User: How does a nanobody hold a surface that mixes greasy helical side chains with charged ones, when burying the first pays and stripping water from the second costs? The target is a bacterial phage-related protein.

Target sequence: MTNQRKLLYWEGSSKKDFKDFPIGVQKDMGVALFVVQLGGMPNSAKPWKGLGPGVYELVEDHRGDAFRAVYSVRIGDAVHVLHAFQKKSKSGIATPQPDVDLIEKRLKSVLARYGAGGRT

Starting nanobody: QVQLVESGGGLVQAGGSLRLSCAASGSTFGIDLMGWYRQAPGKERELVAAISRNGRTFYADSVKGRFTISRDNAKNTVYLQMNSLKPEDTAVYYCNFYRFSGDYVDGTPDAYWGKGTPVTVSS

Here is the predicted structure of the unmutated complex.
């Protein structure tokens, strides 16, 4: 029997933003997200600091540009993609504040939808 | 059409090592993820390790640091090096390949499975 995988959810415009990535990036990130759905941990996934446990980012480099997808596994049977965005070609630059703020806002929205039963 | 043949399973004492191999024949075009699952008696099949076309690796927490997945693209072969084996690693190990189509985040990829190779770790 096939093992059940976590459901994949996309917050706000994150799926549309992801689909604007180069097709090779979509492929590599999609494969990684599939493994996350199966309960695996991508070797390249990095913890996203400051938002608590279970938030990670995937990074794919493509022609000198970095593409990122930030996701949460904090809700047990789900993977929520919070934001997909491109970073300028120079590695090591901090994530732009608007992207940081959007990730936090979308995580709060996810938690509010699920935390109604768990935040009392 | 992809056919997968596993080898390298067997009986080994705890603390020992085995190397599993999975050779693919047929067309491997579009194969984006290659990996190993295992199934112990009475348990559900679980992901052990996977490697993507771009070389990224993925491991279950229970094997991280002890198992290593690798591949040889020239031979269309994926390997699982299993070190520091424990009795709880006893299972039938299955190779699998996934072919993703058009939209990599919608739908379910096509899966191809080997017939499995048994691994027994005695205490």
């Amino acid at each position: 029997m096939t093992n059940q995988r976590k459901l994949l959810y996309w917050e706000g415009s994150s799926k549309k933003d992801f689909k604007d990535f180069p097709i090779g990036v979509q492929k590599d990130m999609g494969v990684a997200l599939f493994v996350v759905q199966l309960g695996g941990m991508p070797n390249s996934a990095k913890p996203w600091k400051g938002l608590g446990p279970g938030v990670y980012e995937l990074v794919e480099d493509h022609r000198g540009d970095a593409f990122r997808a930030v996701y949460s596994v904090r809700i047990g049977d789900a993977v929520h993609v919070l934001h997909a965005f491109q970073k300028k070609s120079k590695s090591g630059i901090a994530t732009p504040q608007p992207d940081v703020d959007l990730i936090e806002k979308r995580l709060k929205s996810v938690l509010a939808r699920y935390g109604a039963g768990g935040r009392t | 059409q992809v056919q997968l043949v596993e080898s390298g399973g067997g009986l080994v004492q705890a603390g020992g090592s085995l190397r599993l191999s999975c050779a693919a024949s047929g067309s491997t075009f579009g194969i984006d993820l290659m990996g190993w699952y295992r199934q112990a008696p009475g348990k559900e099949r679980e992901l052990v390790a996977a490697i993507s076309r771009n070389g990224r690796t993925f491991y279950a927490d229970s094997v991280k640091g002890r198992f290593t997945i690798s591949r040889d693209n020239a031979k269309n072969t994926v390997y699982l090096q299993m070190n520091s084996l424990k009795p709880e690693d006893t299972a039938v190990y299955y190779c699998n390949f996934y072919r993703f189509s058009g939209d990599y985040v919608d739908g379910t990829p096509d899966a191809y499975w080997g017939k499995g190779t048994p691994v027994t770790v005695s205490s």

Expert: It has to match oily and polar groups patch by patch. All structures and outcomes here are computed, not measured. Numbering runs sequentially along each chain, not by an antibody scheme. Mutations are always in the binder, and each variant is compared with the reference, the best design so far.

User: CDR3's Asp106 forms salt bridges with target Lys15 and Lys19. Is binding lower or higher after Asp106→Thr?

Expert: Lower, in the prediction. Thr106 finds no stable partner, and binder Asp103 also loses its bridge to target Lys19. Weaker pairing with the lysines may be the cost.

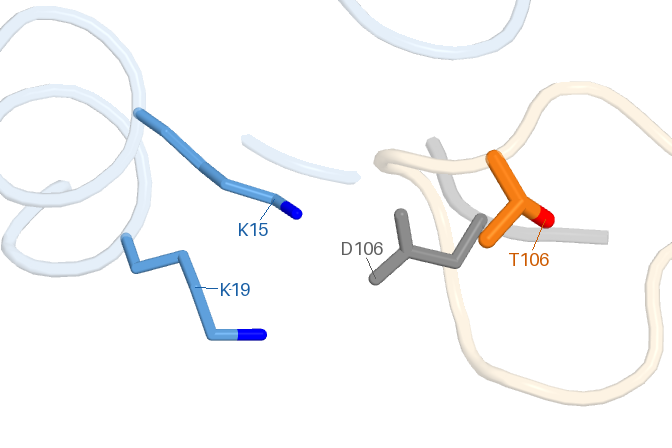
Asp106→Thr beside target Lys15 and Lys19, with the old side chain gray, the new one orange and target residues blue. Dashes in these pictures mark polar contacts in a single prediction; the text counts only contacts that most of the models share.

User: Pro109 in CDR3 rests on target Phe34. Does Pro109→Val weaken or strengthen the grip?

Expert: Neither; the modelled grip is essentially unchanged. Valine, also small and nonpolar, keeps that contact, though binder Thr108 loses its hydrogen bond to target Arg5.

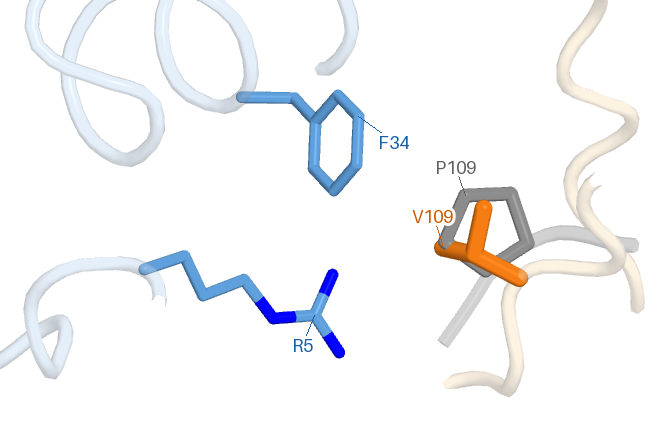
Pro109→Val with target Arg5 and Phe34.

User: CDR2's Thr57 hydrogen-bonds to target Asn43. Does Thr57→Ala improve or spoil binding?

Expert: It is predicted to do neither. Ala57 bonds to Asn43 backbone to backbone, which needs no hydroxyl.

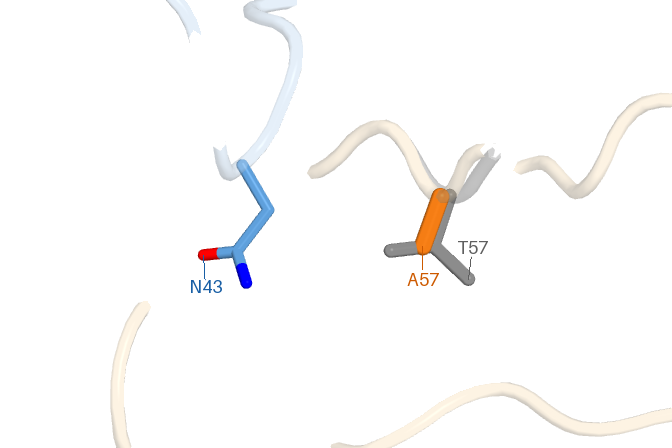
Thr57→Ala next to target Asn43.

User: Phe58 in CDR2 lies against target Ala32, Val35 and Pro42. Is complex formation favoured or disfavoured by Phe58→Tyr?

Expert: Neither, as computed. The ring keeps the same partners, and its hydroxyl seems to add little.

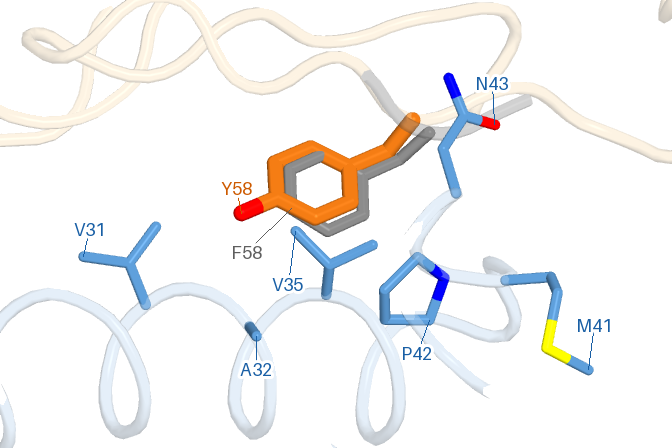
Phe58→Tyr among target Val31, Ala32, Val35, Met41, Pro42 and Asn43.

User: CDR1's Asp32 pairs with target Lys27, and CDR3's Tyr98 touches target Phe34. Where does Asp32→Ser + Tyr98→Asp leave binding?

Expert: Far lower in the prediction, with no reliable placement of the binder. Removing a salt bridge or putting a carboxylate beside an aromatic ring could each be responsible.

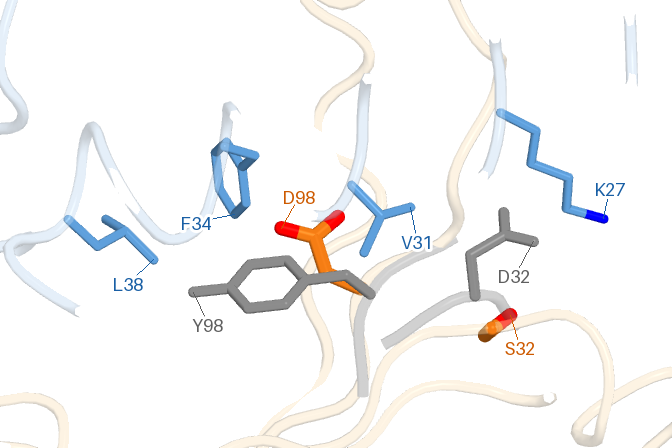
Asp32→Ser + Tyr98→Asp overlaid on the earlier pose, with target Lys27, Val31, Phe34 and Leu38.

User: Met34 in the binder's CDR1 has no lasting target contact. What does Met34→Glu do to the grip?

Expert: The predicted grip stays about the same. Glutamate does not engage the target either, although binder Asp106 loses its bridge to target Lys19.

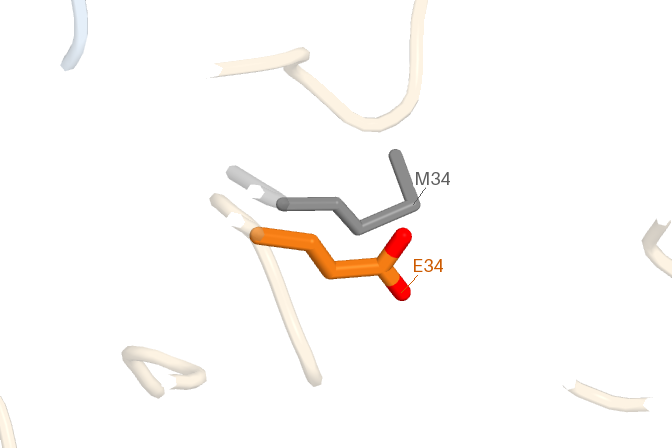
Met34→Glu, with no target residue near enough to draw.

User: CDR1's Leu33 nestles against target Val31, Phe34 and Val35, while CDR3's Gly107 grazes target Arg5. Does Leu33→Glu + Gly107→Arg help or harm?

Expert: It greatly harms predicted binding, and no dependable pose emerges. Burying a charge in that oily patch is a plausible cause, but so is placing arginine near arginine.

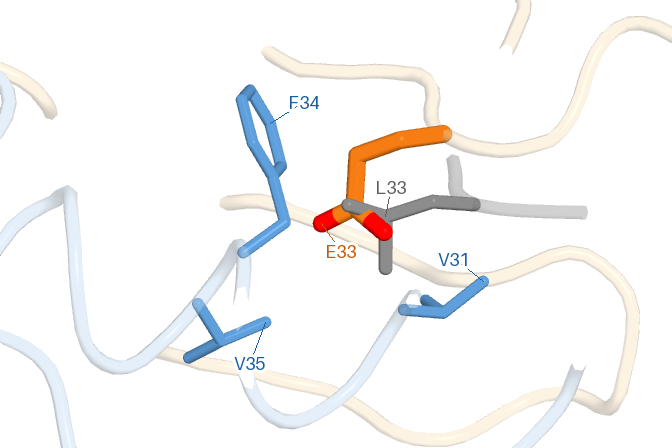
Leu33→Glu against target Val31, Phe34 and Val35.

User: Thr57 bonds to target Asn43, and Asp106 to target Lys15 and Lys19. Is the complex favoured or disfavoured by Thr57→Glu + Asp106→His?

Expert: Favoured, by prediction, and this variant becomes the reference. Glu57 bonds to Asn43 through the backbone, while His106 has no persistent contact. Binder Leu47 now meets target Leu38, and binder Tyr59 gains a backbone bond to target Met41. Neither mutation can take sole credit, but Asp106's bridges are evidently dispensable here.

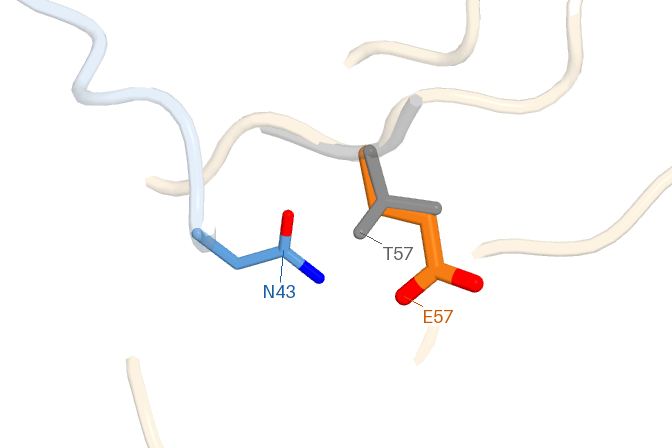
Thr57→Glu beside target Asn43.

User: Leu33 sits on target Val31, Phe34 and Val35, and CDR3's Tyr104 on target Ile23, Gln26 and Lys27. Is binding lower or higher with Leu33→Asp + Tyr104→Arg?

Expert: Much lower, as modelled, and the binding arrangement becomes uncertain. Both changes put charge where nonpolar surfaces meet, so either might be to blame.

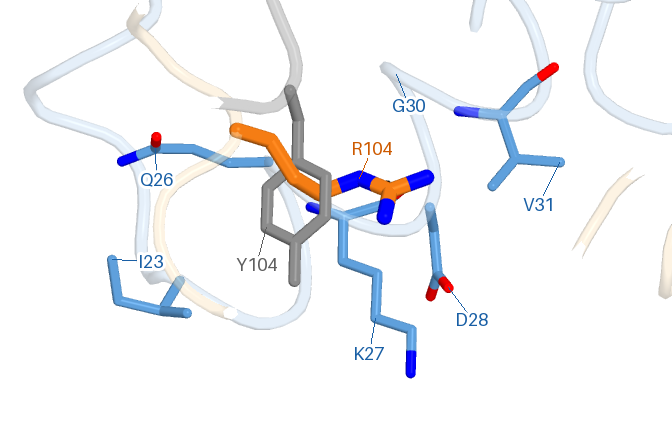
Tyr104→Arg with target Ile23, Gln26, Lys27, Asp28, Gly30 and Val31.

User: CDR2's Arg53 sits near target Lys27, a like charge. Does Arg53→Tyr loosen or tighten the hold?

Expert: It loosens the predicted hold. Tyrosine touches Lys27 and hydrogen-bonds to target Asp28, but binder Arg56, Phe58 and Asp103 lose contacts with target Val59, Met41 and Lys19, respectively. Those losses may outweigh the local gain.

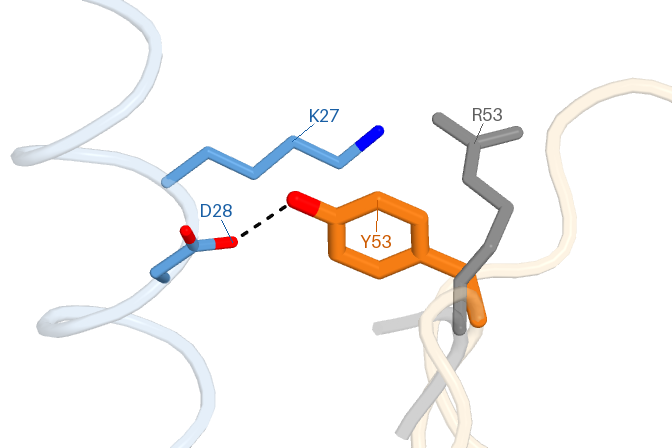
Arg53→Tyr near target Lys27 and Asp28.

User: Asp103 in CDR3 forms a salt bridge with target Lys19. Does Asp103→Gly improve or spoil binding?

Expert: It is expected to spoil it. Glycine makes no steady contact, and binder Arg56 and Phe58 lose target Val59 and Met41. The missing charge pair and a floppier loop could both contribute.

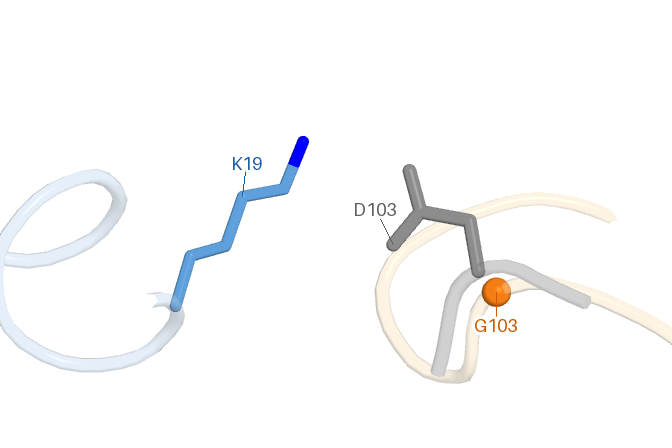
Asp103→Gly opposite target Lys19.

User: Glu57 has its backbone bond to target Asn43. Is association favoured or disfavoured by Glu57→Leu?

Expert: Disfavoured, computationally. The bond survives, but binder Leu47 loses target Leu38 and binder Phe58 loses target Met41. The contacts do not reveal why leucine has this effect.

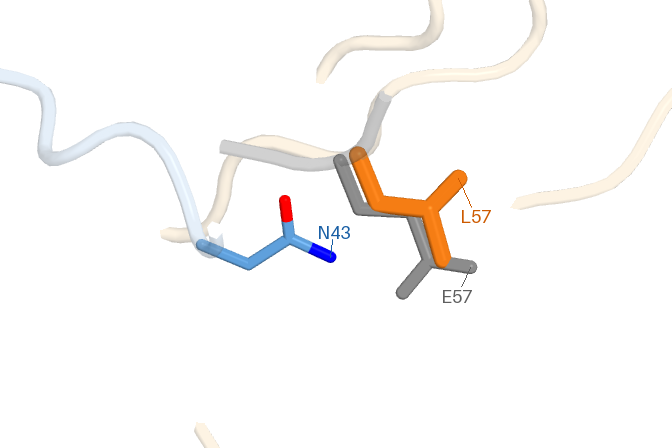
Glu57→Leu alongside target Asn43.

User: CDR2's Arg56 pairs with target Glu60 and hydrogen-bonds to the backbone of target Val59. Is binding lower or higher after Arg56→Ala?

Expert: Predicted binding is lower. Alanine loses both interactions, presumably because they need arginine's reach and charged, hydrogen-donating tip.

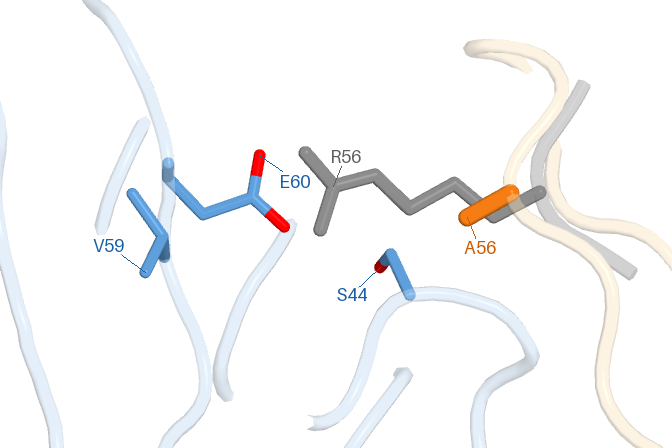
Arg56→Ala with target Ser44, Val59 and Glu60.

User: Back at Glu57, backbone-bonded to target Asn43, does Glu57→Ile weaken or strengthen the grip?

Expert: It strengthens the modelled grip, giving a new reference. The bond persists, and binder framework Tyr37 now reaches target Leu38. Greasiness alone cannot explain this, given leucine's result. Isoleucine's branching near the backbone might help, but similarly branched threonine fares about the same as alanine, so the reason remains open.

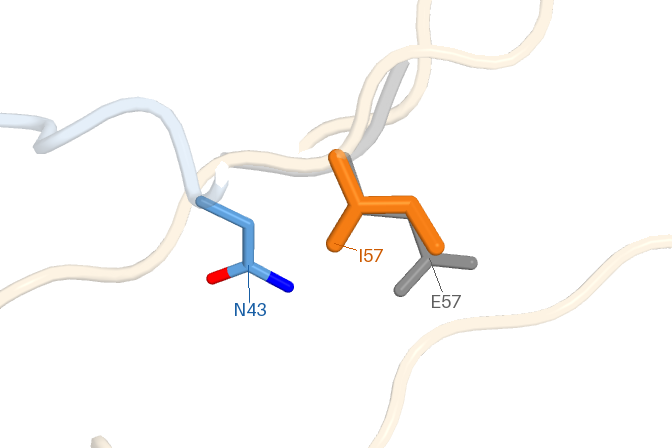
Glu57→Ile next to target Asn43.

User: Tyr98 leans on target Phe34. Does the Tyr98→Arg substitution tend to improve or spoil binding?

Expert: It is predicted to improve it, so this variant becomes the reference. Arg98 still contacts Phe34, possibly through attraction between a cation and an aromatic face, which the earlier aspartate cannot offer. Binder Asn54 gains a hydrogen bond to target Glu60, while binder Glu44 loses one to target Gln4.

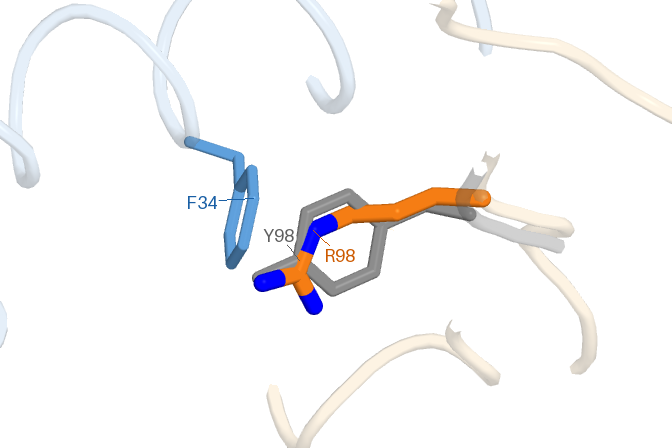
Tyr98→Arg against target Phe34.

User: Phe58 now touches target Ala32, Val35, Met41 and Pro42. Is complex formation favoured or disfavoured by Phe58→Ile?

Expert: Strongly disfavoured, as computed. Isoleucine keeps Val35 but otherwise shifts to target Leu38, Gly39 and Gly40. Binder Tyr37 loses Leu38, and binder Asn54 loses target Asp28 and Glu60, despite some new contacts elsewhere. Since tyrosine is tolerated, this spot probably needs a flat ring.

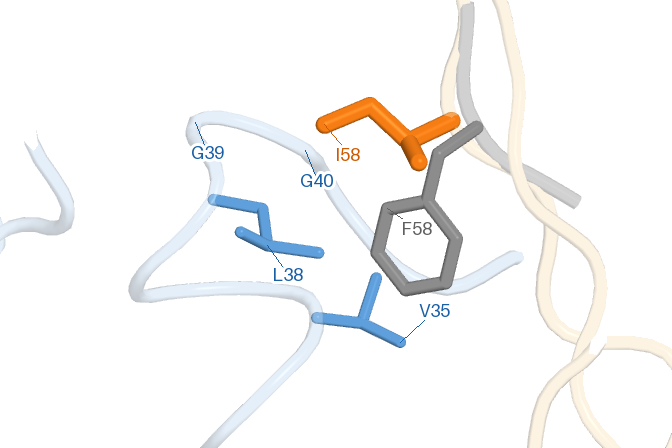
Phe58→Ile with target Val35, Leu38, Gly39 and Gly40, the old binder overlaid on the new pose.

User: CDR3's Phe100 presses against target Val31 and Phe34. Is binding lower or higher after Phe100→Trp?

Expert: Far lower, by prediction. Tryptophan keeps both partners, but binder Tyr37, Asn54 and Tyr59 lose contacts with target Leu38, Glu60 and Met41, respectively. The larger ring may nudge the binder out of position.

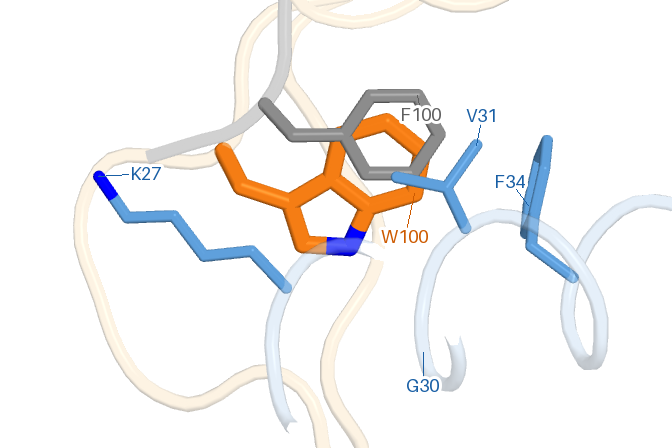
Phe100→Trp among target Lys27, Gly30, Val31 and Phe34.

User: Which design comes out best?

Expert: The one carrying Thr57→Ile + Tyr98→Arg + Asp106→His. Its predicted binding is far better than the start's, with a confidently modelled interface.

Final sequence: QVQLVESGGGLVQAGGSLRLSCAASGSTFGIDLMGWYRQAPGKERELVAAISRNGRIFYADSVKGRFTISRDNAKNTVYLQMNSLKPEDTAVYYCNFRRFSGDYVHGTPDAYWGKGTPVTVSS

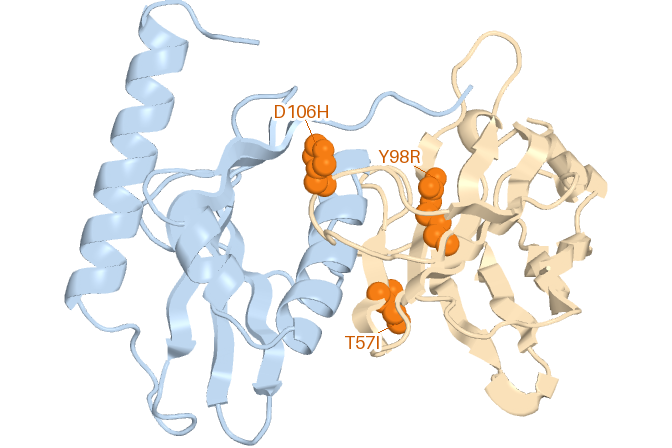
The final complex, target pale blue and binder pale orange, with side chains that differ from the start as orange spheres.

User: What does this target want from a binder?

Expert: The predictions favour close, largely nonpolar cover over the target's helical Val31, Phe34, Val35 and Leu38. On the binder, that means leucine at 33, phenylalanine or tyrosine at 58 and phenylalanine at 100, supported by framework Tyr37 and Leu47. Arginine suits 98, and isoleucine suits 57, where the backbone supplies the hydrogen bond.

Around this core, they favour binder Arg56 facing target Glu60, binder Asp103 facing target Lys19, and keeping binder Arg53 despite the nearby like charge. Binder Asp32 and Tyr104 also stay, although neither is tested alone.

They argue against isoleucine at binder position 58, tryptophan at 100, leucine at 57 and threonine at 106. Acids at 33 or 98 also look risky, though that evidence comes only from paired mutations.